Interviewer: The target is region 4 of sigma-70 from Bacillota, with this sequence: MTRKDYNIENMMVLPEPRRTRARKSEPVTREEAQNAAFAATERRLYQMKLIRARVEDAREELAELENLGVEALRHHSSSLVRLLRPGMRLEPEEIHAAQMAYLRARLAADEREIRKLNVAMECVKDDPYFPSLDMRYMRGMSDQEIAARLACDKTTVARHRKRIVRDLAVRLYGVF

The starting minibinder is: MEITEEEYQQYKEKLARVVEILNELEEDIEEDPDDEELNEEYIEYLQVKVVLALRIYRYEAQQ

A model of the two together, with the target as the first chain:
């Protein structure tokens, strides 16, 4: 009797692709596309702080896994079990390699997002109100707090900050 | 734990398929890098690739 006949396909079941081949885009007006691009740009700016923190966390975990090998899995006691599919049994070395692959891929994606936003922001860096982006989106300051810092009216801050975000949206999405 | 010759051949076939899927996903990610579901799908296949590669390597090293 061989155990290999029992679970061979369960051990290495390939994930089913989640995407459908024929995803239709709905028609949108120019105004709707512009508003969506603006909202997406603000969301990405707000998320930069979270992404930067996630990069630091991933770098620390990667360094631990590289230095301690399989032992690091016990030390960090991570919820990495999402790597496993039902019925898939992995040895510690396999779990370690899978976690390394996960962290490296996640780090590369996060660093690419940061780089893409930084490239776009380089195009507007000389704007006198450019500092309002960091104050609003990274530091969480209100337009009133920013205005106090820049010694101007809060309506002026909001107007120029939103104008810069619209410029970024054109750079990131090509709408306008 | 040792794998059989049948398992080894199956893993090689699955690895080839996983590489094809990863290549297709890389093209899709290039067009929409911010799609979280797409990036998560890529990571799932990448993890399967790494495990398959390890098992194949161990079998071949025994030869």
């Amino acid at each position: 009797m061989t155990r290999k006949d029992y679970n061979i396909e369960n051990m290495m079941v390939l994930p089913e692709p989640r995407r459908t081949r024929a995803r239709k885009s709905e028609p949108v007006t120019r105004e709707e596309a512009q508003n969506a691009a603006f909202a997406a740009t603000e969301r990405r700016l707000y998320q930069m702080k979270l992404i930067r923190a996630r990069v630091e966390d991933a770098r620390e975990e990667l360094a631990e896994l590289e230095n301690l090998g399989v032992e690091a899995l016990r030390h960090h006691s991570s919820s990495l079990v999402r790597l496993l599919r039902p019925g898939m049994r992995l040895e510690p070395e396999e779990i370690h390699a899978a976690q390394m692959a996960y962290l490296r891929a996640r780090l590369a994606a996060d660093e690419r997002e940061i780089r893409k936003l930084n490239v776009a922001m380089e195009c507007v860096k000389d704007d006198p109100y450019f500092p309002s982006l960091d104050m609003r989106y990274m530091r969480g300051m209100s337009d009133q707090e920013i205005a106090a810092r820049l010694a101007c009216d809060k309506t002026t801050v909001a107007r120029h900050r939103k104008r810069i975000v619209r410029d970024l949206a054109v750079r990131l999405y090509g709408v306008f | 734990m040792e794998i059989t010759e049948e398992e080894y051949q199956q893993y090689k076939e699955k690895l080839a398929r996983v590489v094809e899927i990863l290549n297709e996903l890389e093209e899709d990610i290039e067009e929409d890098p911010d799609d979280e579901e797409l990036n998560e799908e890529y990571i799932e296949y990448l993890q399967v690739k790494v495990v398959l590669a390890l098992r194949i390597y161990r079998y071949e090293a025994q030869q």

Designer: Nothing here is measured; every structure and every effect on binding is a model's prediction.

Interviewer: What is your verdict on M1E, L46F and L54Y: a help, a hindrance, or neither?

Designer: A large predicted hindrance. In the starting design, binder Leu46 and Leu54, both on helix 2, rest against target Ala101 and Glu94, while Met1 has no lasting contact. The variant cannot be placed reliably on the target. Aromatic rings may be too bulky here, but the replacements arrive together, so none can be singled out.

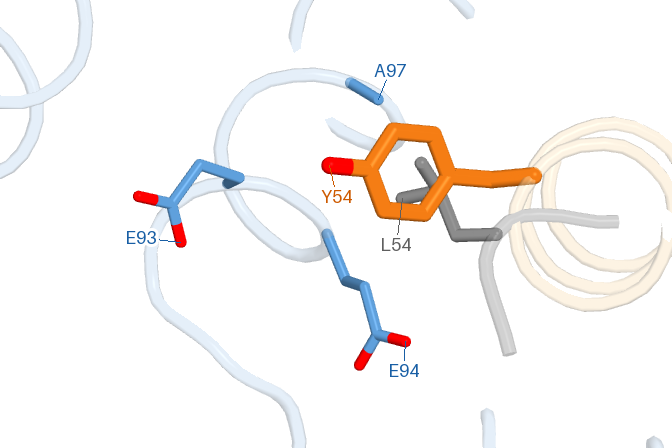
L54Y near target Glu93, Glu94 and Ala97, with the old side chain gray, the new one orange and target residues blue, as in all close-ups. In every panel, a dashed line is a polar contact in that particular model; the description keeps to bonds found in a majority of the models.

Interviewer: After D34N, E44W and R55Y, does binding go down?

Designer: Yes, it is predicted to. Binder Asp34, Glu44 and Arg55 give up salt bridges to target Arg44, Arg18 and Glu94, respectively. The binder adopts a different pose, with its Tyr55 against target Arg85 and Met88. The new contacts apparently do not repay the lost charge pairing.

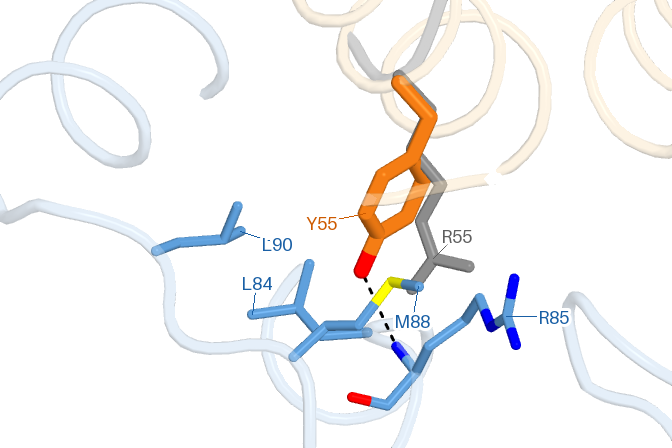
R55Y with target Leu84, Arg85, Met88 and Leu90, the old binder overlaid on the new pose.

Interviewer: How do K14D, V50Q and V51N look?

Designer: Very poor: predicted binding deteriorates sharply, and no dependable pose emerges. In the incumbent, still the starting design, Lys14 hydrogen-bonds to the backbone of target Met12. Binder Val50 touches target Ala97, and binder Val51 sits among target Met12, Leu90 and Glu94. Burying polar amides on this largely nonpolar patch is probably costly.

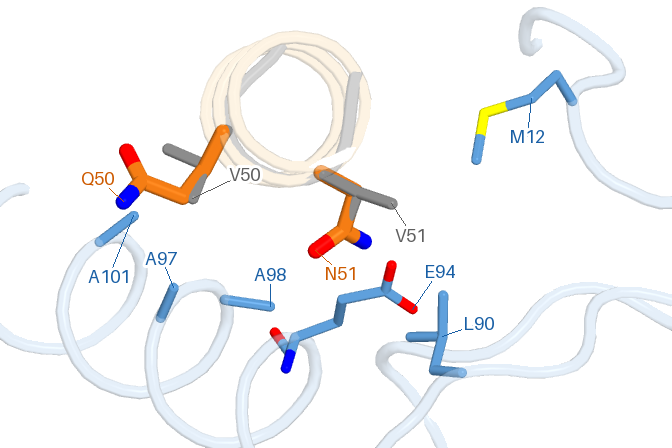
V51N and V50Q overlaid on the earlier pose, near target Met12, Leu90, Glu94 and Ala97.

Interviewer: Do I43A, Y45F and V50A help or hinder?

Designer: They hinder greatly, by prediction. Binder Ile43 leaves target Tyr102 and Ala105 as alanine, and Phe45 lacks the hydroxyl for Tyr45's hydrogen bond to the backbone of target Pro15. The binder settles differently, its Ala50 now by target Ala36 and Tyr173. Trimming several anchors at once may leave too little to hold the original pose.

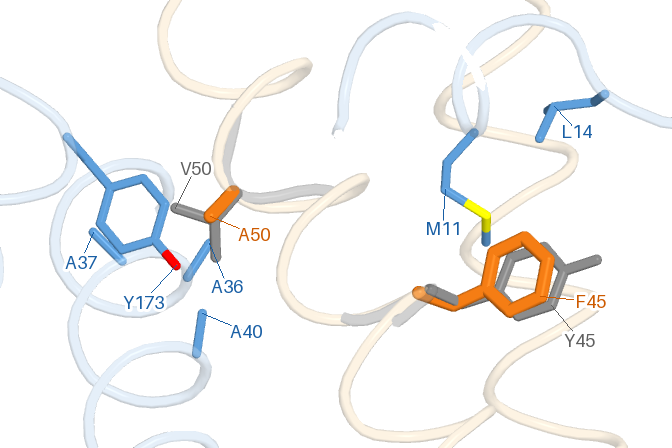
Y45F and V50A near target Met11, Ala36 and Tyr173, the old binder overlaid on the new pose.

Interviewer: Does binding fall with L38I, I43V and V50T?

Designer: Yes, in the model. Binder Ile38 only grazes target Arg21, while binder Val43 keeps target Tyr102 but loses Ala105. Binder Thr50 still meets target Ala97, though with a hydroxyl in place of a methyl, which may suit that nonpolar neighbor less well.

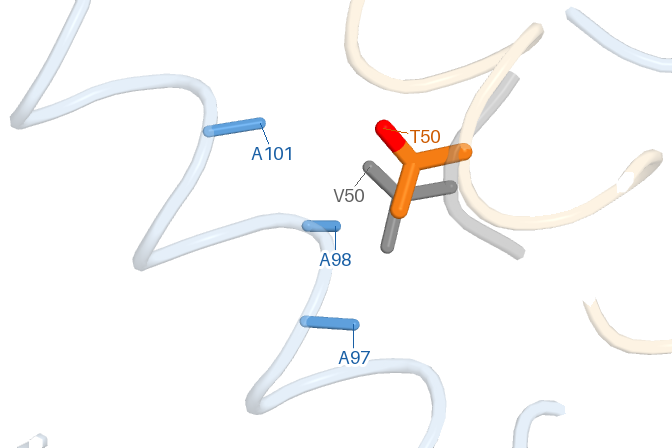
V50T beside target Ala97, Ala98 and Ala101.

Interviewer: What is the outlook for E7D, D34L and E40R?

Designer: Unremarkable, with predicted binding about unchanged. In the binder's loop, Leu34 replaces a salt bridge to target Arg44 with nonpolar contact, and escapes the like charge of target Glu113. Binder Arg40 loses the pairing with target Arg18, and binder Asp7 lies near target Glu9. The pose shifts and binder Asp28 pairs with target Arg19, so gains may offset losses.

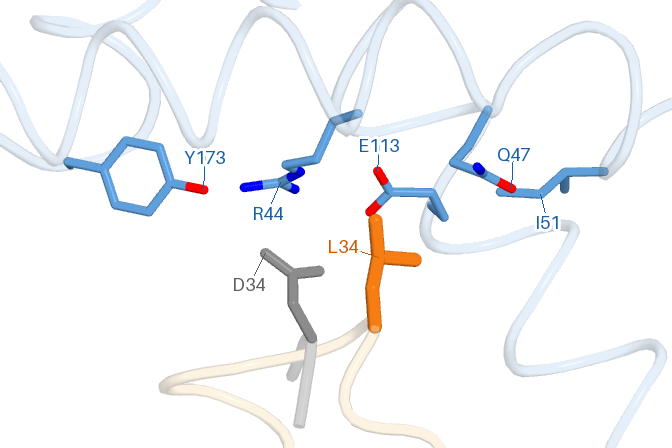
D34L near target Arg44, Gln47 and Glu113.

Interviewer: And your verdict on E41Q, Y45W and Q47M?

Designer: Neither help nor hindrance, the model says. Binder Gln41 lets go of target Pro17 and Arg18, and binder Trp45 merely brushes target Tyr6. Binder Met47 cannot make glutamine's hydrogen bond to the backbone of target Ala98, but adds contact with target Tyr102, perhaps compensating. The starting design remains the incumbent.

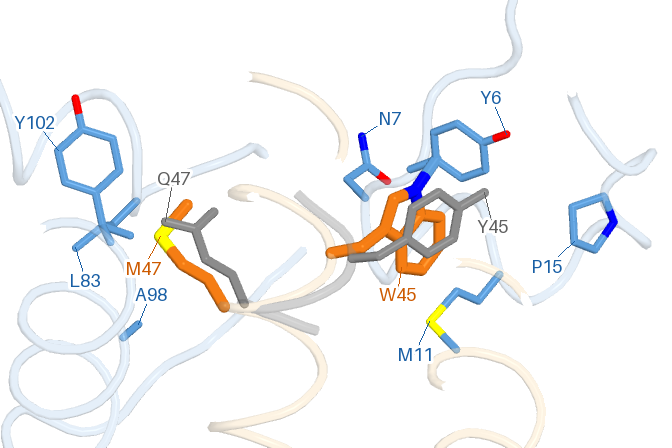
Q47M and Y45W with target Tyr6, Pro15, Leu83, Ala98 and Tyr102.

Interviewer: With K14Q, Y45W and V51I, does binding drop?

Designer: No, it is predicted to rise, and this variant becomes the incumbent. Binder Gln14 keeps the hydrogen bond to target Met12's backbone. Binder Trp45 now spreads across target Leu14, Pro15, Pro17 and Leu83, while binder Ile51 retains valine's partners and also reaches target Ala98. Fuller nonpolar packing is a plausible reason, although Y45W brought no net gain in its previous company.

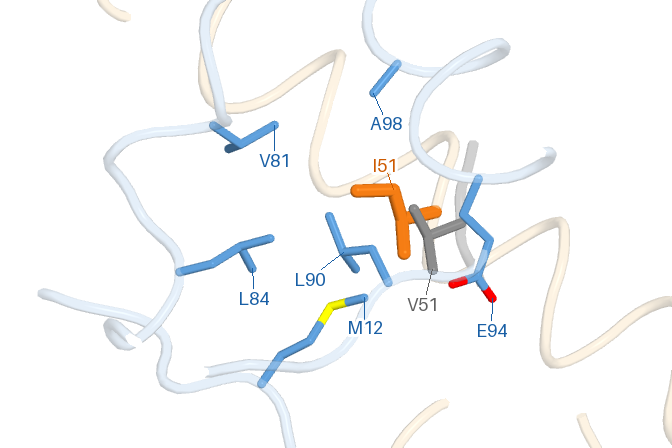
V51I among target Met12, Leu90, Glu94 and Ala98.

Interviewer: How do R17I, E24D and E44F look on that incumbent?

Designer: Ordinary; modelled binding hardly moves. Binder Phe44 exchanges salt bridges to target Arg18 and Arg82 for ring contacts with target Pro15, Arg82 and Leu83. Binder Glu41 picks up the pairing with target Arg82, possibly cushioning the loss. On helix 1, Ile17 meets target Tyr6, and position 24 stays out of contact.

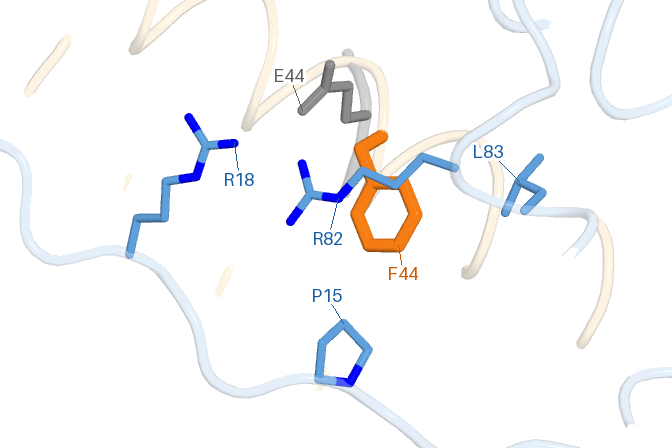
E44F with target Pro15, Arg18, Arg82 and Leu83.

Interviewer: Are D28L, D34N and Q47M a help or a hindrance?

Designer: Neither, as predicted. Binder Asn34 surrenders salt bridges to target Arg44 and Lys116, but turns a likely repulsion from target Glu113 into a hydrogen bond. Binder Met47 again trades its backbone hydrogen bond for wider packing, here adding target Leu80 and Leu83. Binder Leu28 scarcely reaches the target. The incumbent stays.

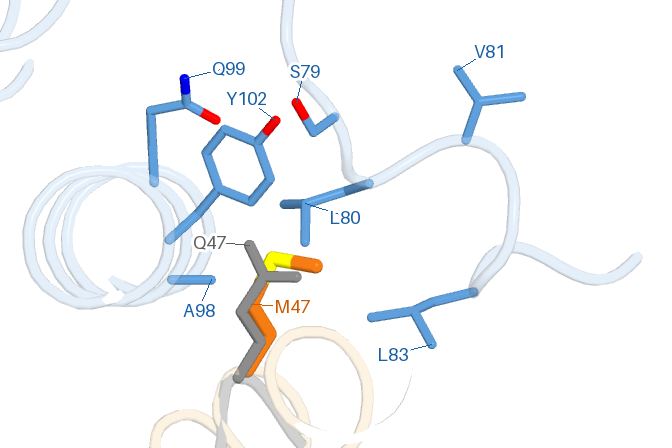
Q47M among target Leu80, Leu83, Ala98 and Tyr102.

Interviewer: Does binding decline after R17E, E41L and V50I?

Designer: Yes, the computed binding weakens. Leucine cannot keep binder Glu41's hydrogen bond to the backbone of target Arg18, and moves to target Tyr6. As the pose shifts, binder Glu17 meets target Ile8, and helix 1 loses its hold on target Leu14 and Pro17, which may be the cost. Binder Ile50 finds nothing beyond target Ala97.

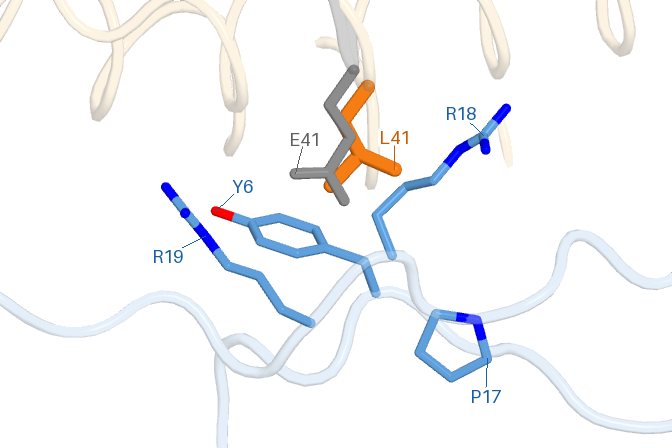
E41L near target Tyr6, Pro17, Arg18 and Arg19.

Interviewer: What about E7H, V18L and L25T?

Designer: Unremarkable: binding is expected to stay about level. All lie on helix 1, where His7 skims target Asn10, Leu18 loses valine's contact with target Leu14, and position 25 remains unengaged. These positions seem peripheral. Elsewhere, contacts with target Arg18 disappear, while binder Glu40 gains a hydrogen bond to target Tyr102.

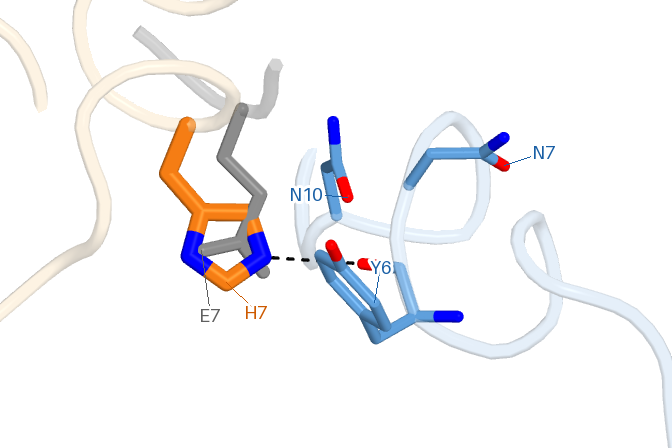
E7H near target Tyr6, Asn7 and Asn10.

Interviewer: What is your verdict on E7T, E37Q and I43A?

Designer: A large predicted help, and all are carried into the new incumbent. Binder Thr7 and Gln37 have little or no target contact. Binder Ala43 keeps isoleucine's contacts with target Tyr102 and Arg106 but drops Ala105. The pose shifts, so binder Glu36 pairs with target Arg106 and binder Asn39 reaches target Ala109. A small side chain may let helix 2 settle against this stretch. Yet I43A also featured in a much poorer variant, alongside Y45F and V50A, so context seems to matter.

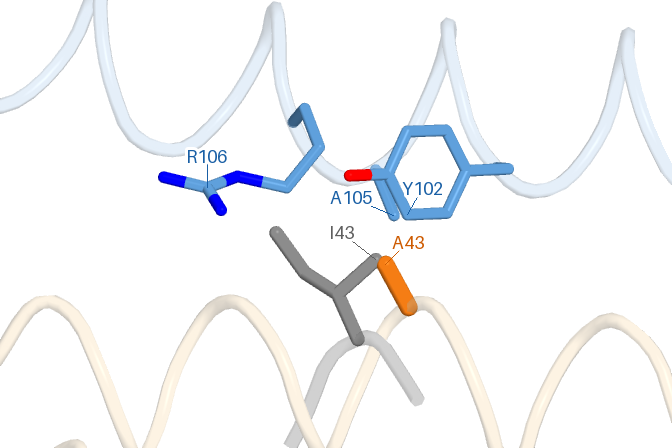
I43A beside target Tyr102, Ala105 and Arg106.

Interviewer: Do Q10F, Q14Y and R17W lower binding?

Designer: Yes, steeply, according to the model. Binder Phe10 takes over Gln14's contacts with target Met11 and Met12, while binder Tyr14 and Trp17 gather at target Leu14. These rings on helix 1 may lever the binder out of position: its Asp34 loses target Arg44, and its Asn39 leaves target Ala109.

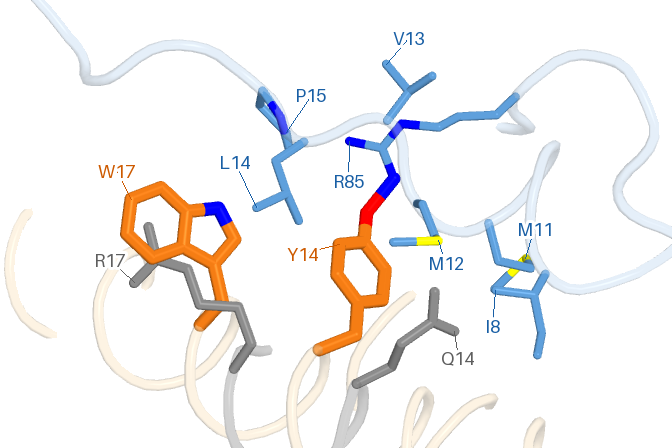
Q14Y and R17W near target Met11, Met12, Leu14 and Pro15.

Interviewer: How do Q14E, A43L and I51V look?

Designer: Poor; predicted binding deteriorates. Binder Glu14 detaches from the target methionines, and binder Val51 falls short of target Val81 and Ala98, which isoleucine reaches. Binder Leu43 regains target Ala105, but the pose shifts and salt bridges to target Arg44 and Arg106 break. That fits a preference for less bulk at 43 and more at 51, without isolating either.

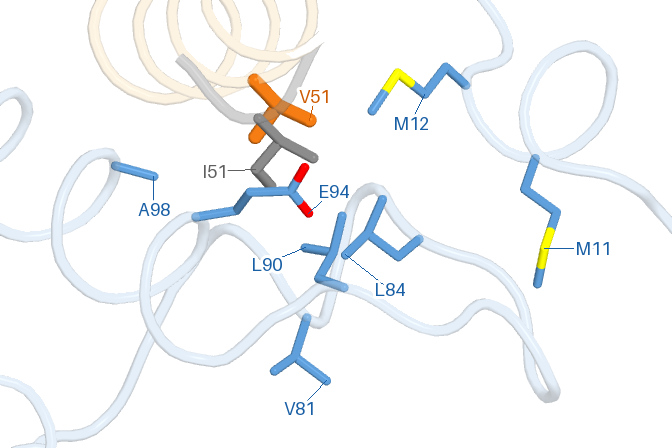
I51V among target Val81, Leu90, Glu94 and Ala98.

Interviewer: Do M1H, R55I and R58K help, hinder, or neither?

Designer: They are predicted to hinder severely, leaving no trustworthy pose. Binder Met1 is marginal in the incumbent, but its Arg55 and Arg58 both pair with target Glu94, and Arg55 also hydrogen-bonds to the backbone of target Arg89. Isoleucine can do neither, and lysine keeps the charge without arginine's broad hydrogen-bonding head. An anchor is probably lost.

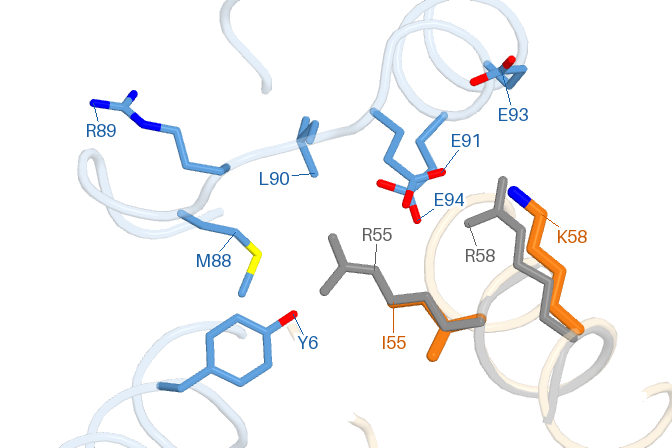
R55I and R58K overlaid on the earlier pose, near target Arg89, Glu91, Glu93 and Glu94.

Interviewer: After Y11Q, Q14V and A43W, does binding go down?

Designer: Yes, a long way in the prediction. Binder Gln11 and Val14 both land on target Ile8. Binder Trp43 covers target Tyr102, Ala105 and Arg106, yet the pose shifts, and binder Glu36 and Asn39 lose target Arg106 and Ala109. As with leucine, bulk at 43 may prop the helices apart.

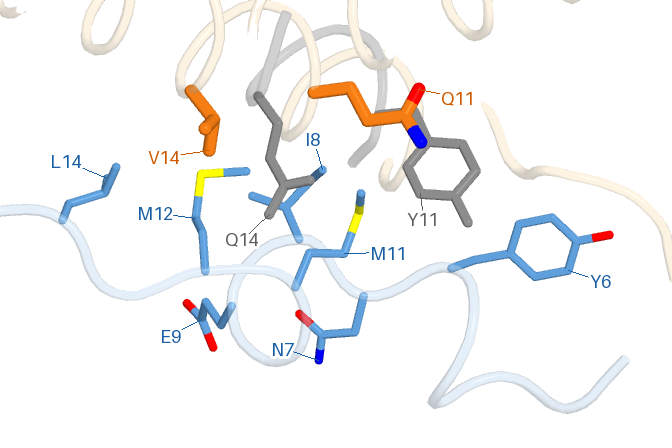
Q14V and Y11Q near target Ile8, Met11 and Met12.

Interviewer: What is the outlook for N23S, E44Y and Q47M?

Designer: Poor, with weaker binding expected. Binder position 23 makes no contact either way. Binder Tyr44 abandons the salt bridge to target Arg82 for contact with target Leu84, and binder Met47 forfeits the hydrogen bond to target Ala98. Binder Trp45 and Val48 also slip off target Leu83. Q47M and an aromatic at 44 each appeared in neutral variants, so the combination or the shifted pose may be responsible.

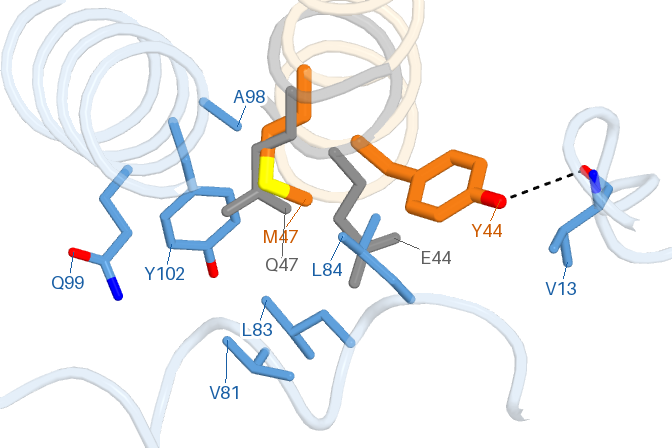
Q47M and E44Y near target Leu83, Leu84, Ala98 and Tyr102.

Interviewer: Which design comes out best overall?

Designer: The one carrying E7T, K14Q, E37Q, I43A, Y45W and V51I. It has a confidently modelled interface and far better predicted binding than the start. Its sequence is: MEITEETYQQYKEQLARVVEILNELEEDIEEDPDDEQLNEEYAEWLQVKVILALRIYRYEAQQ

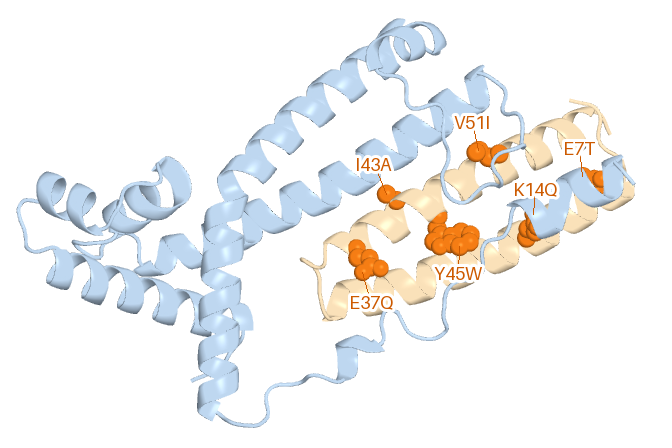
The whole final complex, with the target pale blue, the binder pale orange and side chains that differ from the start as orange spheres.

Interviewer: What does this target want from a binder?

Designer: The predictions favor an interface carried mainly by helix 2, though every lesson comes from grouped replacements. Its nonpolar core has a small residue at binder position 43 against target Tyr102 and Arg106, tryptophan at 45 by target Val13 and Leu83, valine at 50 on target Ala97, and isoleucine at 51 among target Val81, Leu90 and Ala98. Binder Gln47 hydrogen-bonds to target Ala98's backbone, though methionine is sometimes tolerated.

Around that core, they favor complementary charges: arginines at binder positions 55 and 58 for target Glu94, and acids at 34, 36, 40 and 44 for target Arg44, Arg106 and Arg82. The acids appear more negotiable than Arg55. They disfavor polar residues at 50 and 51, bulk at 43, and a cluster of aromatics on helix 1, where Gln14 serves well against target Met11 and Met12.